User: The target is a thioredoxin domain-containing protein from a viral metagenome.

Target sequence: MYQRIYIIQMETKTIVTEFESRHQFLDFLKSNPGFVVVKLGAEWCGPCKKIHNEVNDFFSRCPENVICCDIDVDDSFDLYAFLKSKKMVTGIPVIMVWKQGSVEYIPDYSYVGADKEGLANFVNMMLNIFGK

Starting nanobody, numbered sequentially: QVQLQESGGGLVQAGGSLRLSCAASGTLVSKVSMGWYRQAPGKQREWVAGISKRGGTFYADFVKGRFTISRDNAKNTVFLQMNSLKPEDTAVYYCNRFAPMFDDPDDPWGKGTQVTVSS

The two are predicted to dock like this:
């Protein structure tokens, strides 16, 4: 059975842009080569636009074993609704990180909101954890 | 500028039904995921139901099949059909996008519509 995984190419970094279902996402976590980073946002979201460049820079600096996902909640509705029902998210933007071996819906790290100083601190912490 | 206007609330006896409406402007309900929320006295606002731009629906566990979210794209309006109402459904009901924005003073919460269910 083939499941579609939506991607874009950003220079040398492949970015996942959509999960069709919560089940596709959870199955994706089973193949995590190191870390899976998920940014939840939307095109109409002002705070999401405010941090767009900082998040893209973060993704470009992630090593090969970090899978970066730039997810629009209107396109990946089932995944977002699932996480919301589990009280893992209350709004956007949010960045969530699963480390290898974490195969359930609870992320290992998260950053909520669009404060650039807080985001920079989170990014620096995550890059240190990634060994970068 | 997104504006959301809720209507259709009122006083109803337990077991009764109400249909809530959410008229939207400044956004197309056909292009984004929309949701209903409620806030009872002394409680935090909680989500009730969501509808994706493709028509998929999700409900909070407490709904238990009693409510149905729908939309009319031509009227740019979202609905919540509420059946088998219980006193614990008493709250102010709000619509919004299903994913609210953090740190945005323009988050377009409306005034809501009061639903009161008597025993």
């Amino acid at each position: 059975m083939y499941q579609r995984i939506y991607i874009i190419q950003m220079e040398t970094k492949t970015i996942v842009t959509e999960f069709e279902s919560r089940h596709q996402f959870l199955d994706f976590l089973k193949s995590n080569p190191g870390f899976v980073v998920v940014k939840l946002g939307a095109e109409w979201c002002g705070p999401c636009k405010k941090i767009h460049n900082e998040v893209n820079d973060f993704f470009s600096r992630c090593p090969e074993n970090v899978i970066c996902c730039d997810i629009d909640v209107d396109d990946s509705f089932d995944l977002y609704a699932f996480l919301k029902s589990k009280k893992m998210v209350t709004g956007i933007p949010v960045i969530m990180v699963w480390k290898q071996g974490s195969v359930e819906y609870i992320p290992d790290y998260s950053y909520v909101g669009a404060d650039k100083e807080g985001l920079a601190n989170f990014v620096n912490m995550m890059l240190n954890i990634f060994g970068k | 500028q997104v504006q959301l206007q809720e209507s259709g609330g009122g006083l109803v006896q337990a077991g009764g039904s109400l249909r809530l409406s959410c008229a939207a402007s400044g956004t197309l309900v056909s292009k984004v995921s929309m949701g209903w929320y409620r806030q009872a006295p002394g409680k935090q606002r909680e989500w009730v139901a969501g509808i994706s731009k493709r028509g998929g629906t999700f409900y909070a566990d407490f709904v238990k099949g009693r409510f149905t979210i729908s939309r009319d794209n031509a009227k740019n309006t979202v609905f919540l059909q509420m059946n088998s109402l219980k006193p614990e459904d008493t709250a102010v009901y709000y619509c919004n996008r299903f994913a609210p924005m953090f740190d945005d003073p323009d988050d377009p919460w409306g005034k809501g519509t009061q639903v009161t269910v008597s025993s």

Expert: All structures and outcomes discussed here are model predictions, with no experiment behind them.

User: The first round mutates the nanobody's CDR1 with S33K. Is it predicted to bind at least as well as the starting design, our template?

Expert: No, it falls far short. The binder's S33 hydrogen-bonds to the target's D74 and rests against its F77. With lysine, the model cannot place the nanobody reliably. A positive charge near an aspartate looks attractive, but the long side chain probably lacks room.

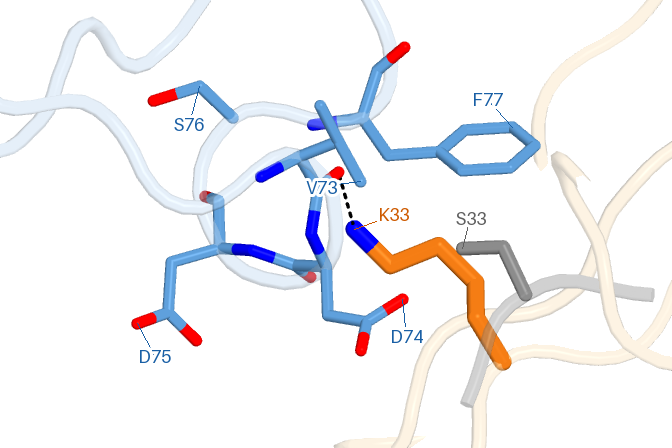
S33K near target D74 and F77, with the old side chain gray, the new one orange and target residues blue. Dashes in these pictures mark polar contacts in a single prediction; the discussion ignores those that don't recur across predictions.

User: How does S52Y, in CDR2, stack up against the template?

Expert: Far behind it in predicted binding. The binder's small S52 lies against F77, on a target helix, and the tyrosine variant has no trustworthy docked structure. A bulky ring may crowd F77 where serine fits.

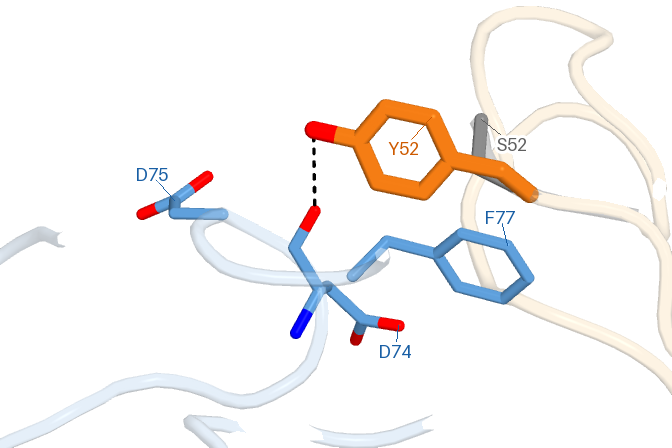
S52Y with target D74, D75 and F77.

User: Is predicted binding better after F102Y, in CDR3, or not?

Expert: Better, yes. The binder's F102 packs against the target's T90, G91, I92 and V112, and makes a backbone hydrogen bond with I92. Tyrosine keeps all of that and adds hydrogen bonds to T90 and the backbone of T90 and G91. Its hydroxyl seems to suit this loop's polar groups, and Y102 joins the template.

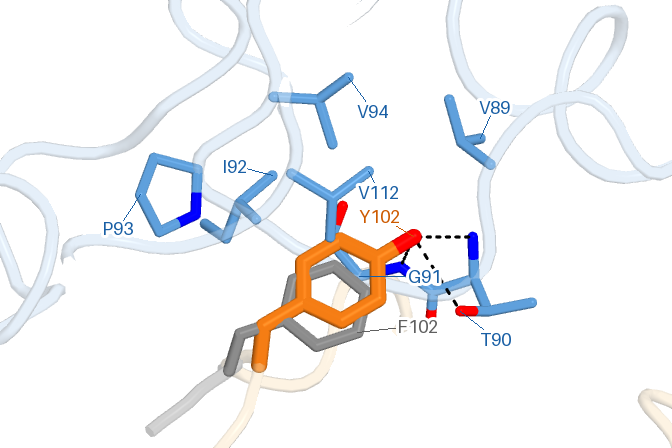
F102Y with target T90, G91, I92 and V112.

User: Might F98R with Y102R, both in CDR3, be expected to bind more poorly?

Expert: Yes, much poorer binding is expected. In the template, F98 sits against the target's F77, Y80, A81 and K84, while Y102 covers its I92 and V112. The double mutant yields no dependable pose. Arginine plausibly suits these largely hydrophobic patches badly, though either mutation could be responsible.

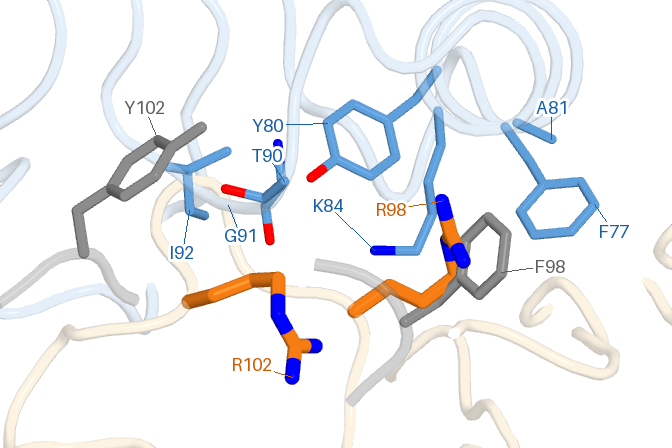
F98R and Y102R, laid onto the earlier design's pose, with target F77, Y80, K84 and I92.

User: Is S52G in CDR2, together with F98L in CDR3, a favourable change?

Expert: Yes, strongly favourable in the predictions. G52 only grazes the target's F77, and the binder's S33 comes off that ring too. L98 keeps phenylalanine's packing partners and its backbone hydrogen bond to the target's K84, while the binder's F58 now reaches target F82. Smaller residues may let the helix settle more comfortably, but their effects cannot be separated here. Both enter the template.

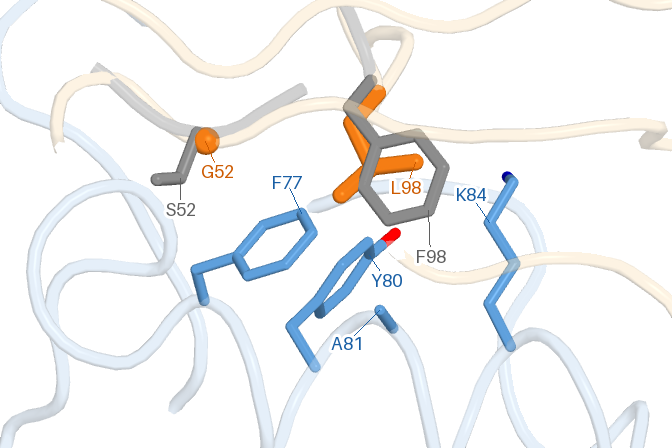
S52G and F98L with target F77, Y80, A81 and K84.

User: I need a binder at least as good as the template. Does G56S, in CDR2, clear that bar?

Expert: Yes, it is predicted to roughly match it. The binder's G56 hardly meets the target's F77, whereas serine packs against it. The added contact brings no evident benefit, so the template keeps glycine.

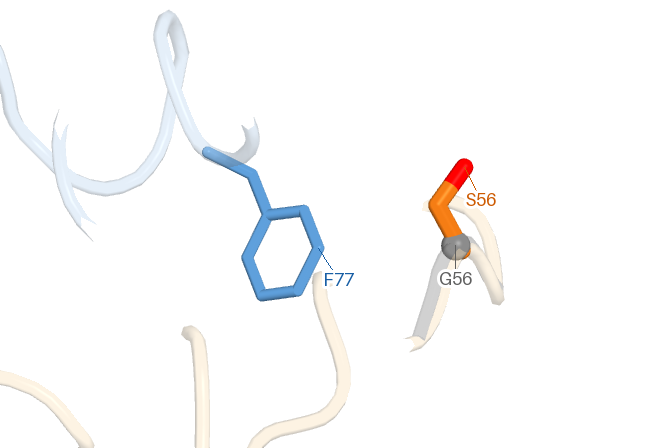
G56S beside target F77.

User: Where does G52A stand against the template?

Expert: Far behind it in modelled binding. Alanine presses on the target's F77, which glycine only brushed. Elsewhere, the binder's framework Y37 loses a hydrogen bond to target K84, and its K53 and F58 lose packing on target D75 and F82. Even a methyl group seems enough to shift the interface, which suggests that glycine mattered in the S52G and F98L pair.

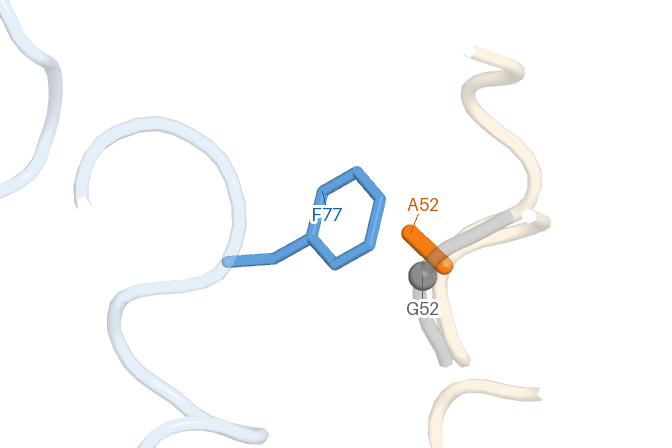
G52A beside target F77.

User: Does S33G improve predicted binding, or not?

Expert: It does not; it is much worse. Glycine retains the backbone hydrogen bond to the target's D74 but loses the one from serine's side chain, and the binder's L98 slips off target A81. The missing hydroxyl may contribute, as may a more flexible CDR1.

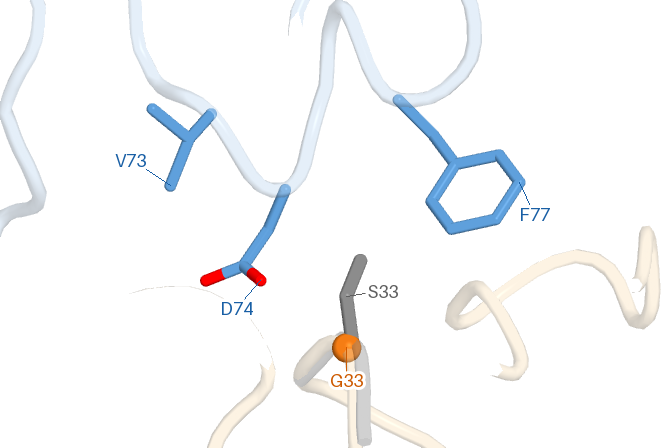
S33G with target V73, D74 and F77.

User: Should we expect weaker binding from P100L with M101A, both in CDR3?

Expert: No, the pair should bind better. L100 keeps proline's backbone hydrogen bond with the target's I92. M101 touched the target's W44, C45 and P47, and alanine keeps only P47, but the binder's A99 now packs on W44. Removing proline's constraint or methionine's bulk may let the loop seat better. Both mutations go into the template.

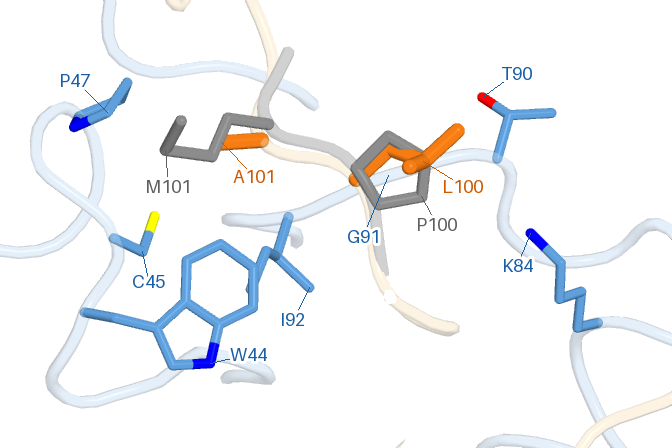
P100L and M101A with target W44, C45, P47 and I92.

User: Would A99Q, in the same loop, be favourable for binding?

Expert: No, the prediction is strongly unfavourable. The binder's A99 nestles among the target's W44, V73, Y80 and I92. Glutamine gives up that packing and hydrogen-bonds to K84 and the I92 backbone. The binder's framework also loses contacts, Y37 with target K84 and W47 with target S85. The hydrophobic pocket is probably too tight for a longer, polar side chain.

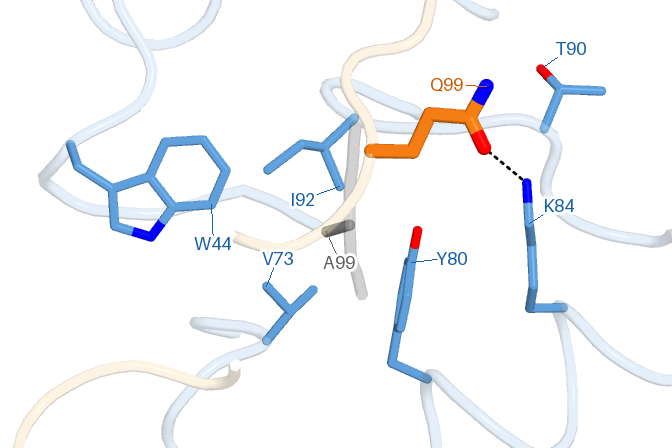
A99Q with target W44, V73, Y80, K84 and I92.

User: Does I51F in CDR2, with Y102I in CDR3, at least equal the template?

Expert: Yes, predicted binding is about equal. Either residue at 51 scarcely touches the target's F77. I102 loses the hydrogen bond to target T90 and the contact with G113, but keeps the packing on G91, I92 and V112 and the backbone bond to I92. A ring appears dispensable there, at least in this pairing. The template is unchanged.

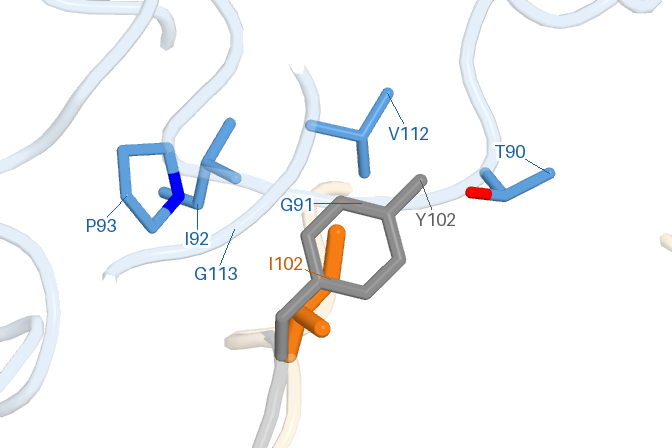
Y102I with target T90, G91, I92, V112 and G113.

User: How does S33V with G52L compare with the template?

Expert: It trails far behind in the predictions. Valine trades serine's side-chain hydrogen bond to the target's D74 for packing on D74 and F77, and L52 also leans on F77. The binder's Y37 and W47 both lose hold of target K84. Bulk around F77 may displace the nanobody, though the blame cannot be divided.

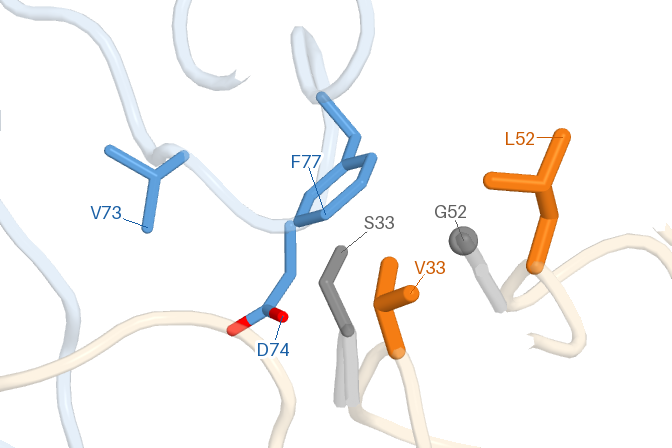
S33V and G52L with target V73, D74 and F77.

User: Is computed binding better after F58I in CDR2 and L100P in CDR3?

Expert: No, it is worse. The binder's F58 spans the target's R22, F77, A81, F82 and S85, whereas isoleucine reaches only A81 and S85. P100 keeps the backbone bond to target I92, but the binder's A99 loses target W44. That contact arrived with P100L and M101A, hinting that position 100 shapes the loop, although either mutation could cause this decline.

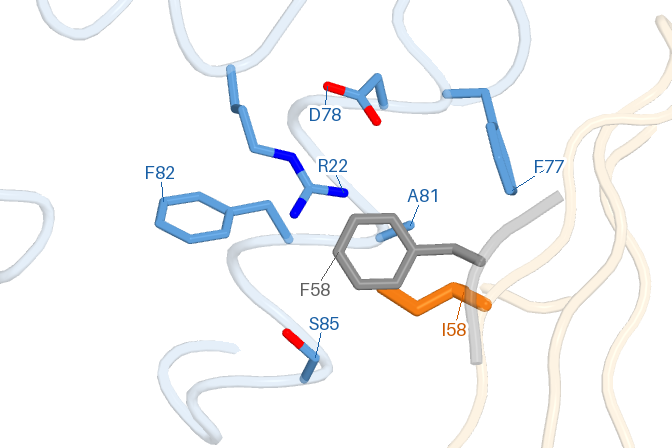
F58I with target R22, F77, A81, F82 and S85.

User: Might F58L with Y102F be expected to weaken binding?

Expert: No, binding should be similar. L58 retains only the target's A81. F102 keeps the packing and the backbone bond to target I92 but drops the hydrogen bond to T90, and the binder's S33 loses its side-chain bond to target D74. The contacts do not explain why these losses cost so little, but they caution against calling any of them essential. The template stays.

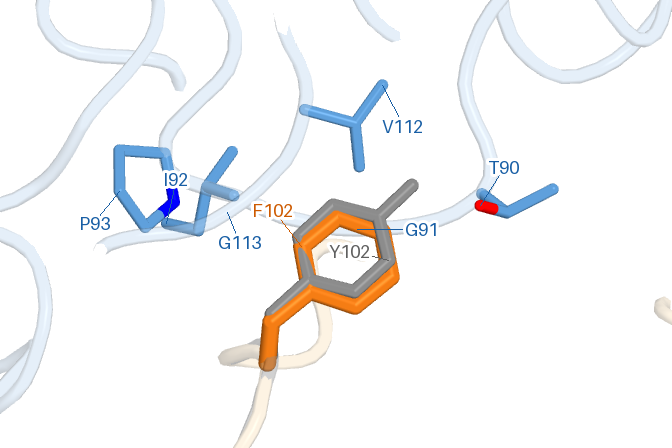
Y102F with target T90, G91, I92, V112 and G113.

User: Is the CDR3 pair A99F and D103Y a favourable change?

Expert: No, it is predicted to be highly unfavourable. F99 touches the target's V73, F77 and Y80 but loses W44 and I92. The binder's V32 lets go of target D74, and its Y37 of target K84. Position 103 only skims target P47 with either residue, so the likelier cause is a ring too large for alanine's pocket.

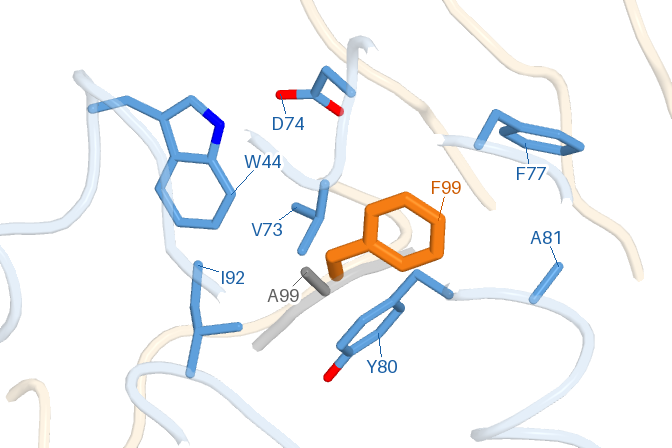
A99F with target W44, V73, F77, Y80 and I92.

User: Does I51L with G52A hold up to the template?

Expert: No, its predicted binding falls far short. L51, like isoleucine, hardly contacts the target's F77, while A52 again packs against it. The binder's V32, K53 and F58 lose packing on target D74, D75 and F82, respectively. This resembles G52A alone, so alanine is probably enough to explain it.

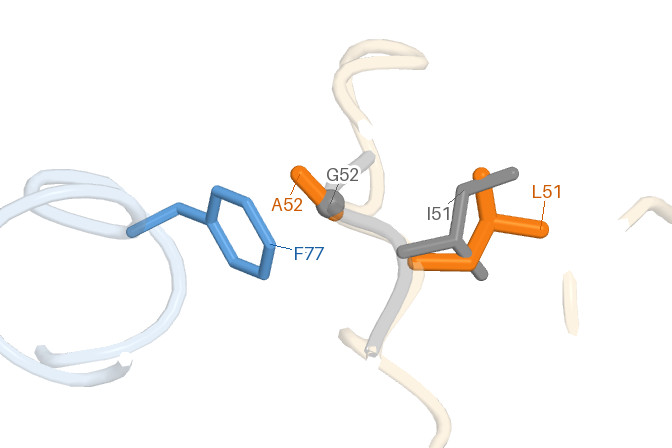
I51L and G52A near target F77.

User: How does G52E with R54Y, both in CDR2, stack up?

Expert: Far behind the template, by prediction, and with no credible pose. The binder's R54 forms a salt bridge with the target's E18, which tyrosine cannot make. Glutamate brings bulk and negative charge near the target's F77 and its acidic D74 and D75. Either change could do the damage.

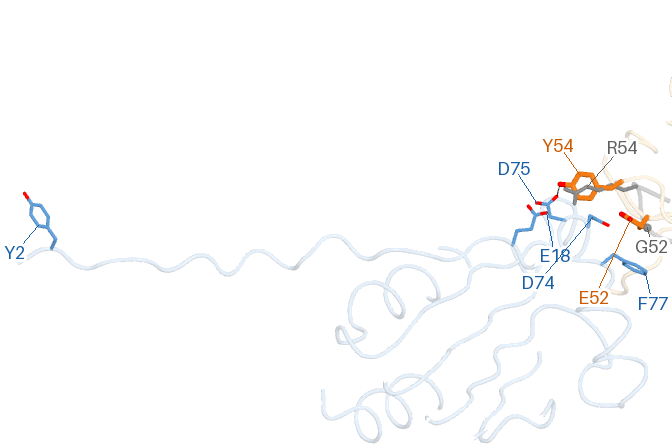
G52E and R54Y with target E18, D74, D75 and F77.

User: Is predicted binding better after L98A with L100S, or not?

Expert: It is far worse. A98 keeps the target's F77 and the backbone bond to K84 but loses packing on Y80, A81 and K84. S100 preserves the backbone bond to target I92. The binder's W47 shifts from target S85 toward F77 and A81, and its Y37 and F58 lose packing on target K84 and R22. Alanine probably underfills the site, though serine may contribute.

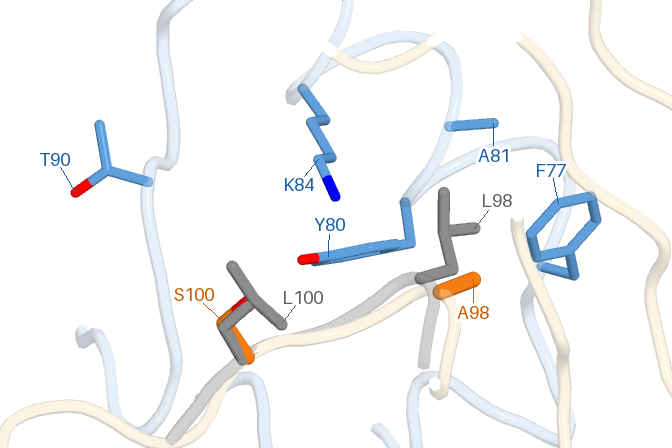
L98A and L100S with target F77, Y80, A81, K84 and T90.

User: Which design comes out best, and what does this target want from a binder?

Expert: The best carries S52G, F98L, P100L, M101A and F102Y. It is predicted to bind far better than the starting nanobody, with a confidently modelled interface.

Final sequence: QVQLQESGGGLVQAGGSLRLSCAASGTLVSKVSMGWYRQAPGKQREWVAGIGKRGGTFYADFVKGRFTISRDNAKNTVFLQMNSLKPEDTAVYYCNRLALAYDDPDDPWGKGTQVTVSS

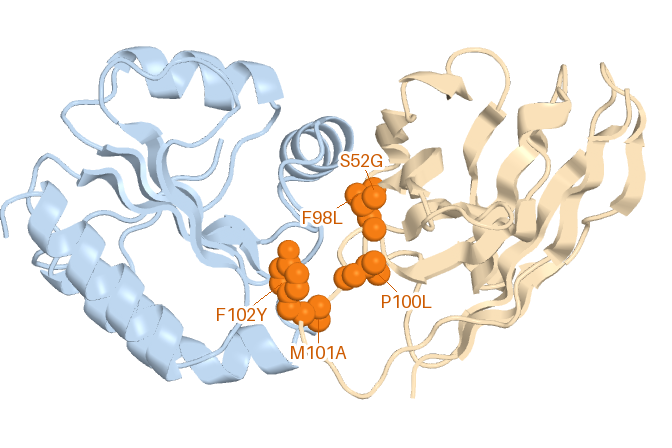
The final complex, with the target pale blue, the binder pale orange and side chains that differ from the start as orange spheres.

The predictions favour a close fit around the target's F77 helix and I92 loop. In CDR3, they favour a medium-sized hydrophobic residue at 98 against the helix, and alanine at 99 among the target's W44, V73, Y80 and I92. L100 and A101 work well as a pair. The backbones of 100 and 102 hydrogen-bond with target I92, and 102 suits a sizeable, mostly hydrophobic side chain: tyrosine is retained, while phenylalanine and isoleucine are tolerated alongside other mutations.

In CDR1 and CDR2, they favour serine at 33 beside the target's D74 and glycine at 52 beside its F77. The binder's K53 and R54 form salt bridges with target D75 and E18, and F58 and the framework's Y37 and W47 lie along the helix, though none of these is tested alone.

The predictions argue against any side chain at 52, replacing serine at 33, enlarging 99, and probably charge or a very small residue at 98. At these closely fitted positions, a new contact often comes at the expense of others across the interface.